The starting design is a 69-residue, three-helix minibinder modelled against a C39 family peptidase from Leuconostoc.

Target sequence: LDSRWANHPFNDYTMGPAGCVPTSIAMVLNGSYGIPVNPDNVRGVMNNISTSSYGATGIDLINTVHYYGRQVEQINTVARTAQLLQQGVPVIFYVNVANGIGHAIATYGYSNGATQVYDPYSRYYFNGWYDLNYLSNTLSRDPADWNAGRPVFAIM

Starting design: MEFESNEEADLKQAKEMLEYLKKRLKKAKSPKIKKIIKALIKSFKKALKTGKAEEALDFYKEESYKLYN

The predicted pose of the binder on its target:
Amino acid sequence: LDSRWANHPFNDYTMGPAGCVPTSIAMVLNGSYGIPVNPDNVRGVMNNISTSSYGATGIDLINTVHYYGRQVEQINTVARTAQLLQQGVPVIFYVNVANGIGHAIATYGYSNGATQVYDPYSRYYFNGWYDLNYLSNTLSRDPADWNAGRPVFAIM
Amino acid sequence: MEFESNEEADLKQAKEMLEYLKKRLKKAKSPKIKKIIKALIKSFKKALKTGKAEEALDFYKEESYKLYN
């Protein structure tokens, strides 16, 4: 066990066929709320709920979280994101990975303007502590990720 | 496209991380924090030169805690 990760609240799920959005949702539902799901379970629910695509839209995230009995606040400001993280509420971002690819990450915790990123991609591209202003300036550019508004989602 | 190769993704992120770290360095006030950021910048510059970013990203994972905590 790595002591720097001893307080890591989320399972170390890695991205597989389920994809980054269902994996991030599974991290949050299981890690923060004790719901016994894995990424494949969440992908299956999302596929059944979605009317549009495999890529998991912002609306698909919201509907999937609702299916599991939790609520979503779509967040419009960095200050509100910081406030919710300070309260222990996990936040999922849809971010732009280099070269314009949309990607989902889970975040938890707050210290000095930063949060801890849990990236479902197997190589931990976003793992570690990141400035919230940085994350908020690197949001996905995919219109599907924005179809529920700014793609920053507190899961409550 | 759902996936690109790990190596391609690593290098694209290394470029993003380098820009991010340079901005962080300009705002850093503590000599200890500046030293950590400079070490991180050096590791990402090496990654771009060699084409292998995994070590730099793993180093960031381990060291970024210290920047804020």

Helix 1 runs past target R123, Y125, Y130 and Y134, with binder D10 forming a salt bridge to R123. Helix 3 lies along the target strand carrying W129, whose backbone forms hydrogen bonds with binder Y60 and S64. Every structure and outcome described here is computed rather than measured. Each design is built on and compared with the baseline, the best design so far.

## Design 1: Y60W, Y65L

Binder Y60 bonds to the target W129 backbone and rests against target Y130, while binder Y65 contacts W129. Together, Y60W and Y65L are expected to lower affinity sharply. No reliable placement emerges. Losing the Y60 hydroxyl may unseat helix 3, although either edit could be responsible.

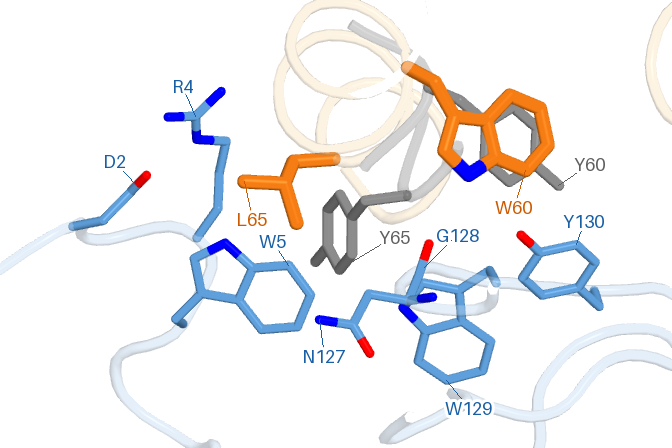
Y60W and Y65L overlaid on the earlier pose, with old side chains gray, new ones orange and target residues, including W129 and Y130, blue. Dashes in these pictures mark polar contacts in a single prediction; the description keeps to bonds found in a majority of the models.

## Design 2: M17L, E54I, E62L

Binder M17 contacts target Y130, E54 pairs with target R123, and E62 grazes target R4. Per the model, binding after these edits moves downward. The binder sits differently, with L17 against target N137 and neither I54 nor L62 engaged. The lost salt bridge or the branched shape of L17 may contribute.

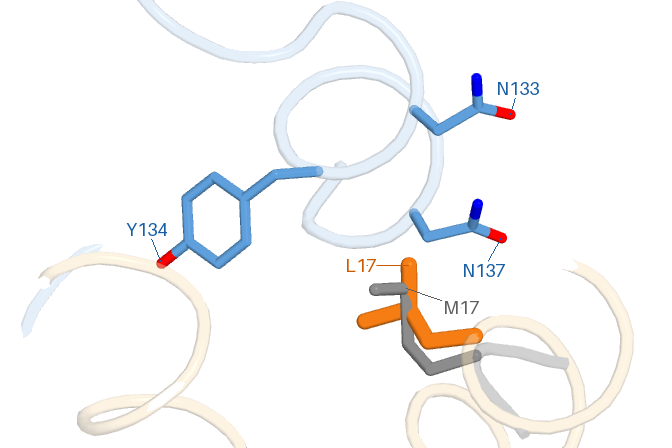
M17L near target N133, Y134 and N137, with the old binder overlaid on the new pose.

## Design 3: E62F, N69D

Binder E62 lies at the edge of target R4, and N69 hydrogen-bonds to target S111. Once E62F and N69D are introduced, predicted binding becomes far weaker. The binder's placement is uncertain, so no contacts explain the loss.

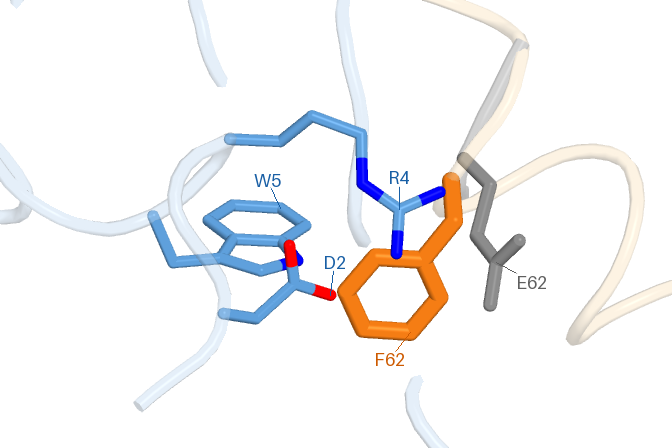
E62F overlaid on the earlier pose, near target D2, R4 and W5.

## Design 4: A9E, I37A

Binder A9 sits against target Y125, while I37 in helix 2 has no lasting target partner. The variant is predicted to be an improved binder and becomes the baseline. E9 forms a salt bridge with target R123, and binder K61 gains a backbone hydrogen bond to target N127, although binder N6 loses its bond to target Y121. The charge pair is a plausible cause, but its effect cannot be separated from I37A.

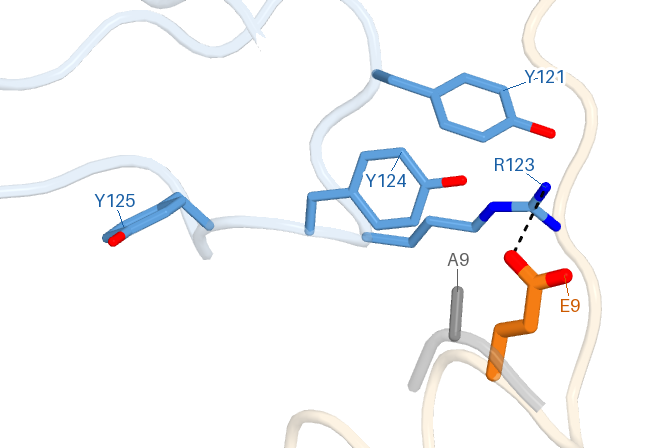
A9E beside target Y121, R123, Y124 and Y125.

## Design 5: E16W, R24L

Binder E16 and R24 only brush target A98 and D131, respectively. For E16W with R24L, predicted binding is about steady, and the baseline stands. W16 skims target N96, A98, Y125 and Y134, while L24 finds no partner. The large ring apparently buries too little surface to help.

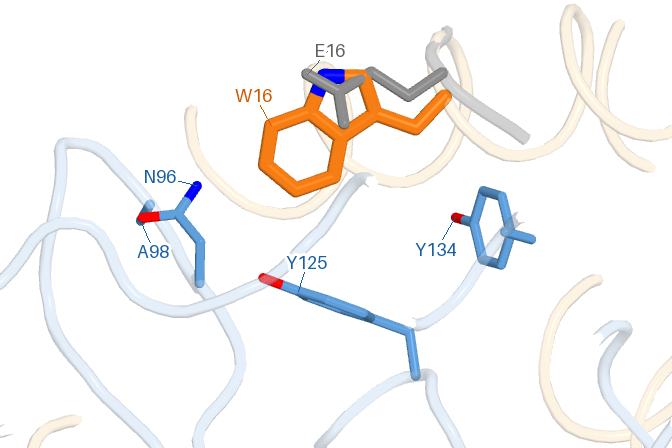
E16W near target N96, A98, Y125 and Y134, with the old binder overlaid on the new pose.

## Design 6: N6Y, K12S, A28E

Binder N6 now lightly touches target R123, K12 contacts target A98, and A28 lies in a loop outside the interface. Adding these edits should make binding tighter, and all three are carried forward. Y6 settles against R123, while S12 lets go of A98. An aromatic ring offers arginine a broad surface, which may explain part of the gain.

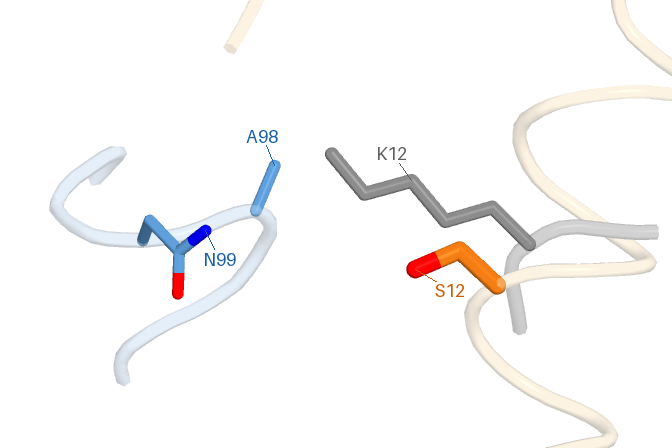
K12S near target A98 and N99.

## Design 7: E9A, D10E, F44E

In this baseline, binder E9 contacts target Y124, D10 pairs with target R123, and F44 meets target F126. The three edits are expected to lower affinity greatly. The model finds no dependable arrangement. A charge replacing F44 could disturb both fold and interface, and the longer E10 could misalign the salt bridge.

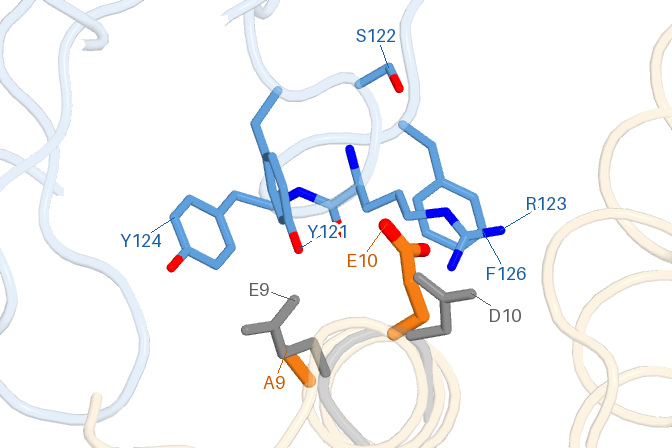
D10E and E9A overlaid on the earlier pose, near target R123, Y124 and F126.

## Design 8: K32E, K61D

Binder K32 lies outside the interface, while K61 contacts target W5 and N127 and shares a backbone hydrogen bond with the latter. Per the model, binding after both charge reversals moves strongly upward, making this the baseline. D61 retains only a contact with N127, and binder S12 reaches target A98. These contacts hardly explain so large a gain. Acids may better suit a site bordered by target R4 and R123, but neither edit is tested alone.

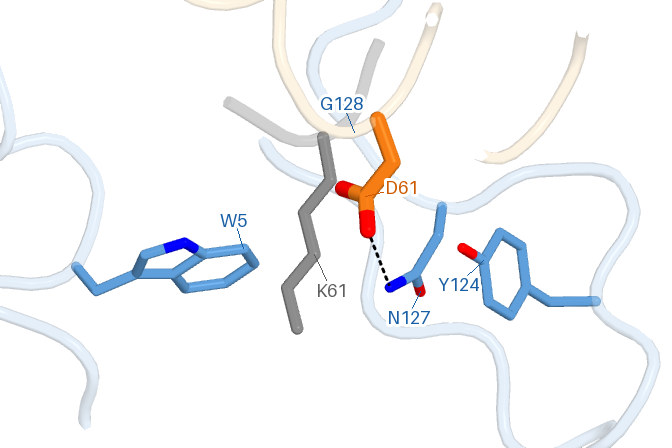
K61D beside target W5, Y124, N127 and G128.

## Design 9: Y6F, Y20W

Binder Y6 leans on target R123. Binder Y20 nestles among target Y130, D131 and Y134, bonding to the D131 backbone. Once Y6F and Y20W are introduced, the binder is predicted to become much weaker. F6 contacts target Y121, R123 and Y125, while W20 gains target N133 but loses Y130 and the hydrogen bond. This suggests that the Y20 hydroxyl matters more than ring size, though Y6F may contribute.

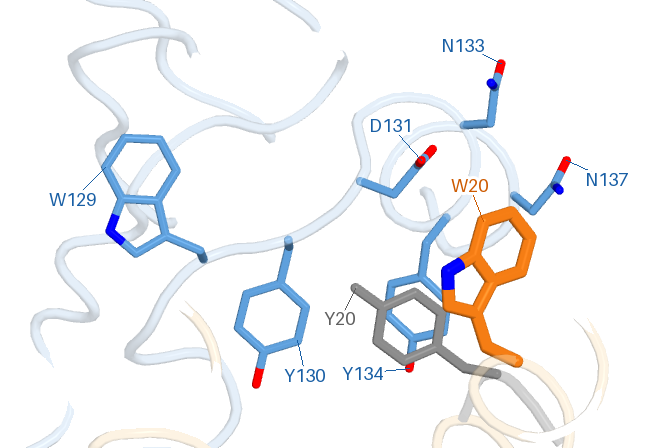
Y20W among target Y130, D131, N133 and Y134.

## Design 10: F3M, D61N

Binder F3 grazes target R123, and D61 contacts target N127. The variant behaves in the model as a compromised binder. M3 is disengaged, while N61 keeps N127 and adds a hydrogen bond to the target G128 backbone. Losing the negative charge or the F3 ring may outweigh that bond.

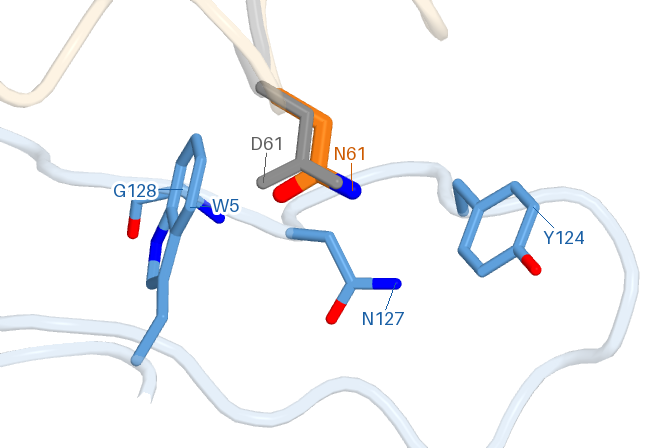
D61N beside target N127 and G128.

## Design 11: E9M, Y65R

Binder E9 now lies against target A98 and Y125, and Y65 against target R4 and W129. For E9M with Y65R, predicted binding is far lower. The binder adopts another pose, with M9 just reaching target N137 and R65 disengaged. Repulsion between R65 and target R4 is one possible cause.

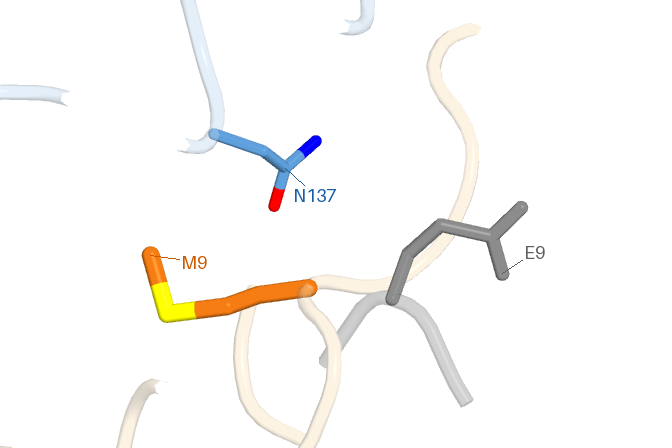
E9M near target N137, with the old binder overlaid on the new pose.

## Design 12: E9R, M17E, Y20F

Binder E9 contacts target A98 and Y125, M17 meets target Y130, and Y20 bonds to the target D131 backbone. Adding these edits should make binding much weaker. R9 touches target V97 and Y125, E17 lies against target Y130 and Y134, and F20 contacts D131 and Y134 without the hydrogen bond. The missing hydroxyl, an acid against aromatic rings and the reversed charge at position 9 could each be costly.

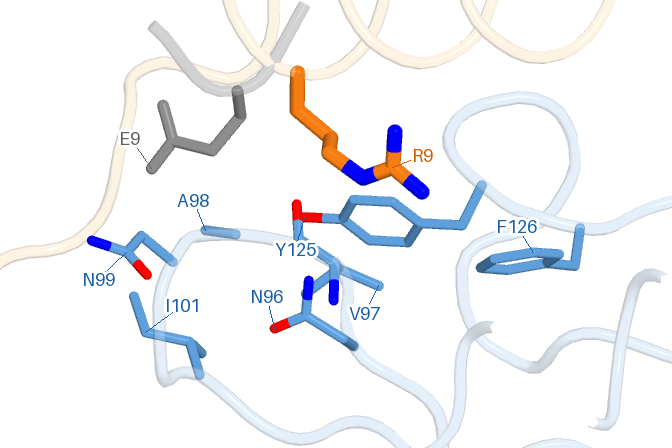
E9R near target V97, A98 and Y125.

## Design 13: E9A, S12Y

Binder E9 and S12 both contact target A98, and E9 also meets target Y125. E9A with S12Y is expected to leave affinity roughly intact, and neither edit is kept. A9 still touches Y125, while Y12 rests on A98 and hydrogen-bonds to target N96. Either E9 is dispensable here or the tyrosine compensates for its loss.

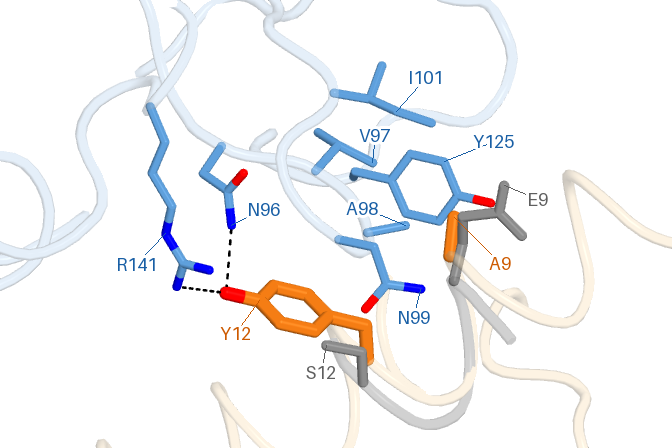
E9A and S12Y near target N96, A98 and Y125.

## Design 14: D10V, D61A

Binder D10 pairs with target R123 and hydrogen-bonds to target Y125, while D61 contacts target N127. Per the model, binding after D10V and D61A moves downward. V10 and A61 still touch Y125 and N127, respectively, but D10's polar bonds are gone. Nonpolar contact seems a poor substitute for at least one of these acids.

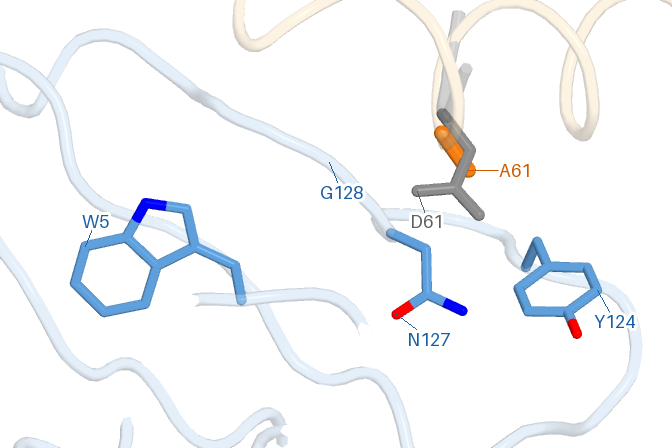
D61A beside target W5, Y124, N127 and G128.

## Design 15: E8N, D58E, N69D

Binder E8 and N69 hydrogen-bond to target N99 and S111, respectively, while D58 has no regular partner. Once the edits are introduced, the binder becomes weaker in the prediction. The pose shifts, N8 disengages, and D69 bonds to the target L1 backbone instead. The original bonds may help hold the two helices in register.

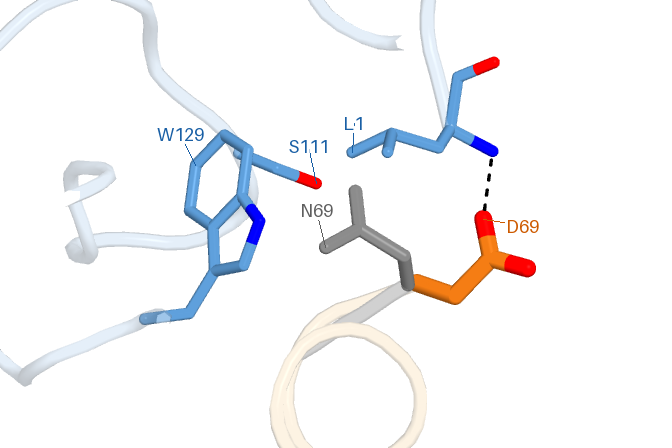
N69D near target L1, S111 and W129.

## Design 16: E8R, Y65Q

Binder E8 bonds to target N99, and Y65 contacts target R4 and W129. The variant is modelled as a compromised binder. In a shifted pose, R8 loses N99 and Q65 keeps only W129. The lost hydrogen bond and the lost aromatic surface are both plausible causes.

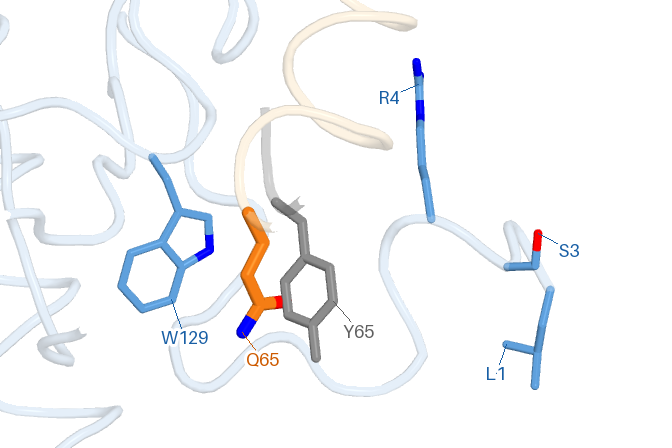
Y65Q near target L1, S3, R4 and W129.

## Design 17: Y20W, Y60I

Binder Y20 and Y60 both contact target Y130 and bond to the backbone of target D131 and W129, respectively. For Y20W with Y60I, computed binding is far lower. The binder relocates, with W20 against target R141 and I60 skimming target A148 and G149. Removing both hydroxyls probably releases its hold on the strand.

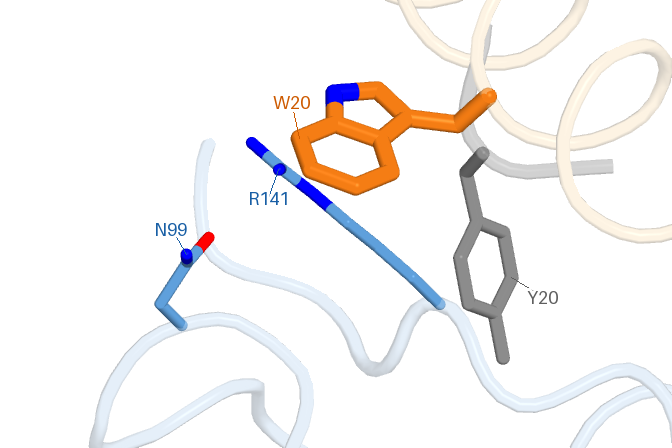
Y20W near target N99 and R141, with the old binder overlaid on the new pose.

## What the target wants

Design 8 is the best overall and is predicted to bind far better than the start. It carries N6Y, A9E, K12S, A28E, K32E, I37A and K61D.

Final design: MEFESYEEEDLSQAKEMLEYLKKRLKKEKSPEIKKIAKALIKSFKKALKTGKAEEALDFYDEESYKLYN

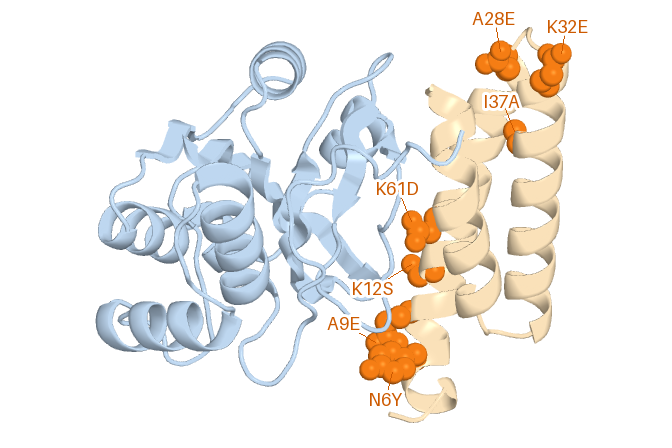
The final complex, with the target pale blue, the binder pale orange and side chains that differ from the start as orange spheres.

The predictions favor a binder that grips the target strand from W129 to D131. Binder Y20, Y60 and S64 supply hydroxyls suited to its backbone, while M17, Y65 and Y68 provide nonpolar or aromatic surface against target Y130 and W129. Around target R123 and Y125, they favor aspartate at binder position 10 and an aromatic ring at 6, supported by binder Q13 and L57. Aspartate is also favored at binder position 61, beside target N127, as are hydrogen bonds from binder E8 and N69 to target N99 and S111. Binder positions 12 and 16 appear more tolerant.

Because every design combines edits, these preferences remain inferences. The predictions argue against replacing binder Y20 or Y60 with residues lacking a hydroxyl, placing positive charges at binder positions 8, 9, 61 or 65, and substituting acids for binder M17 or F44.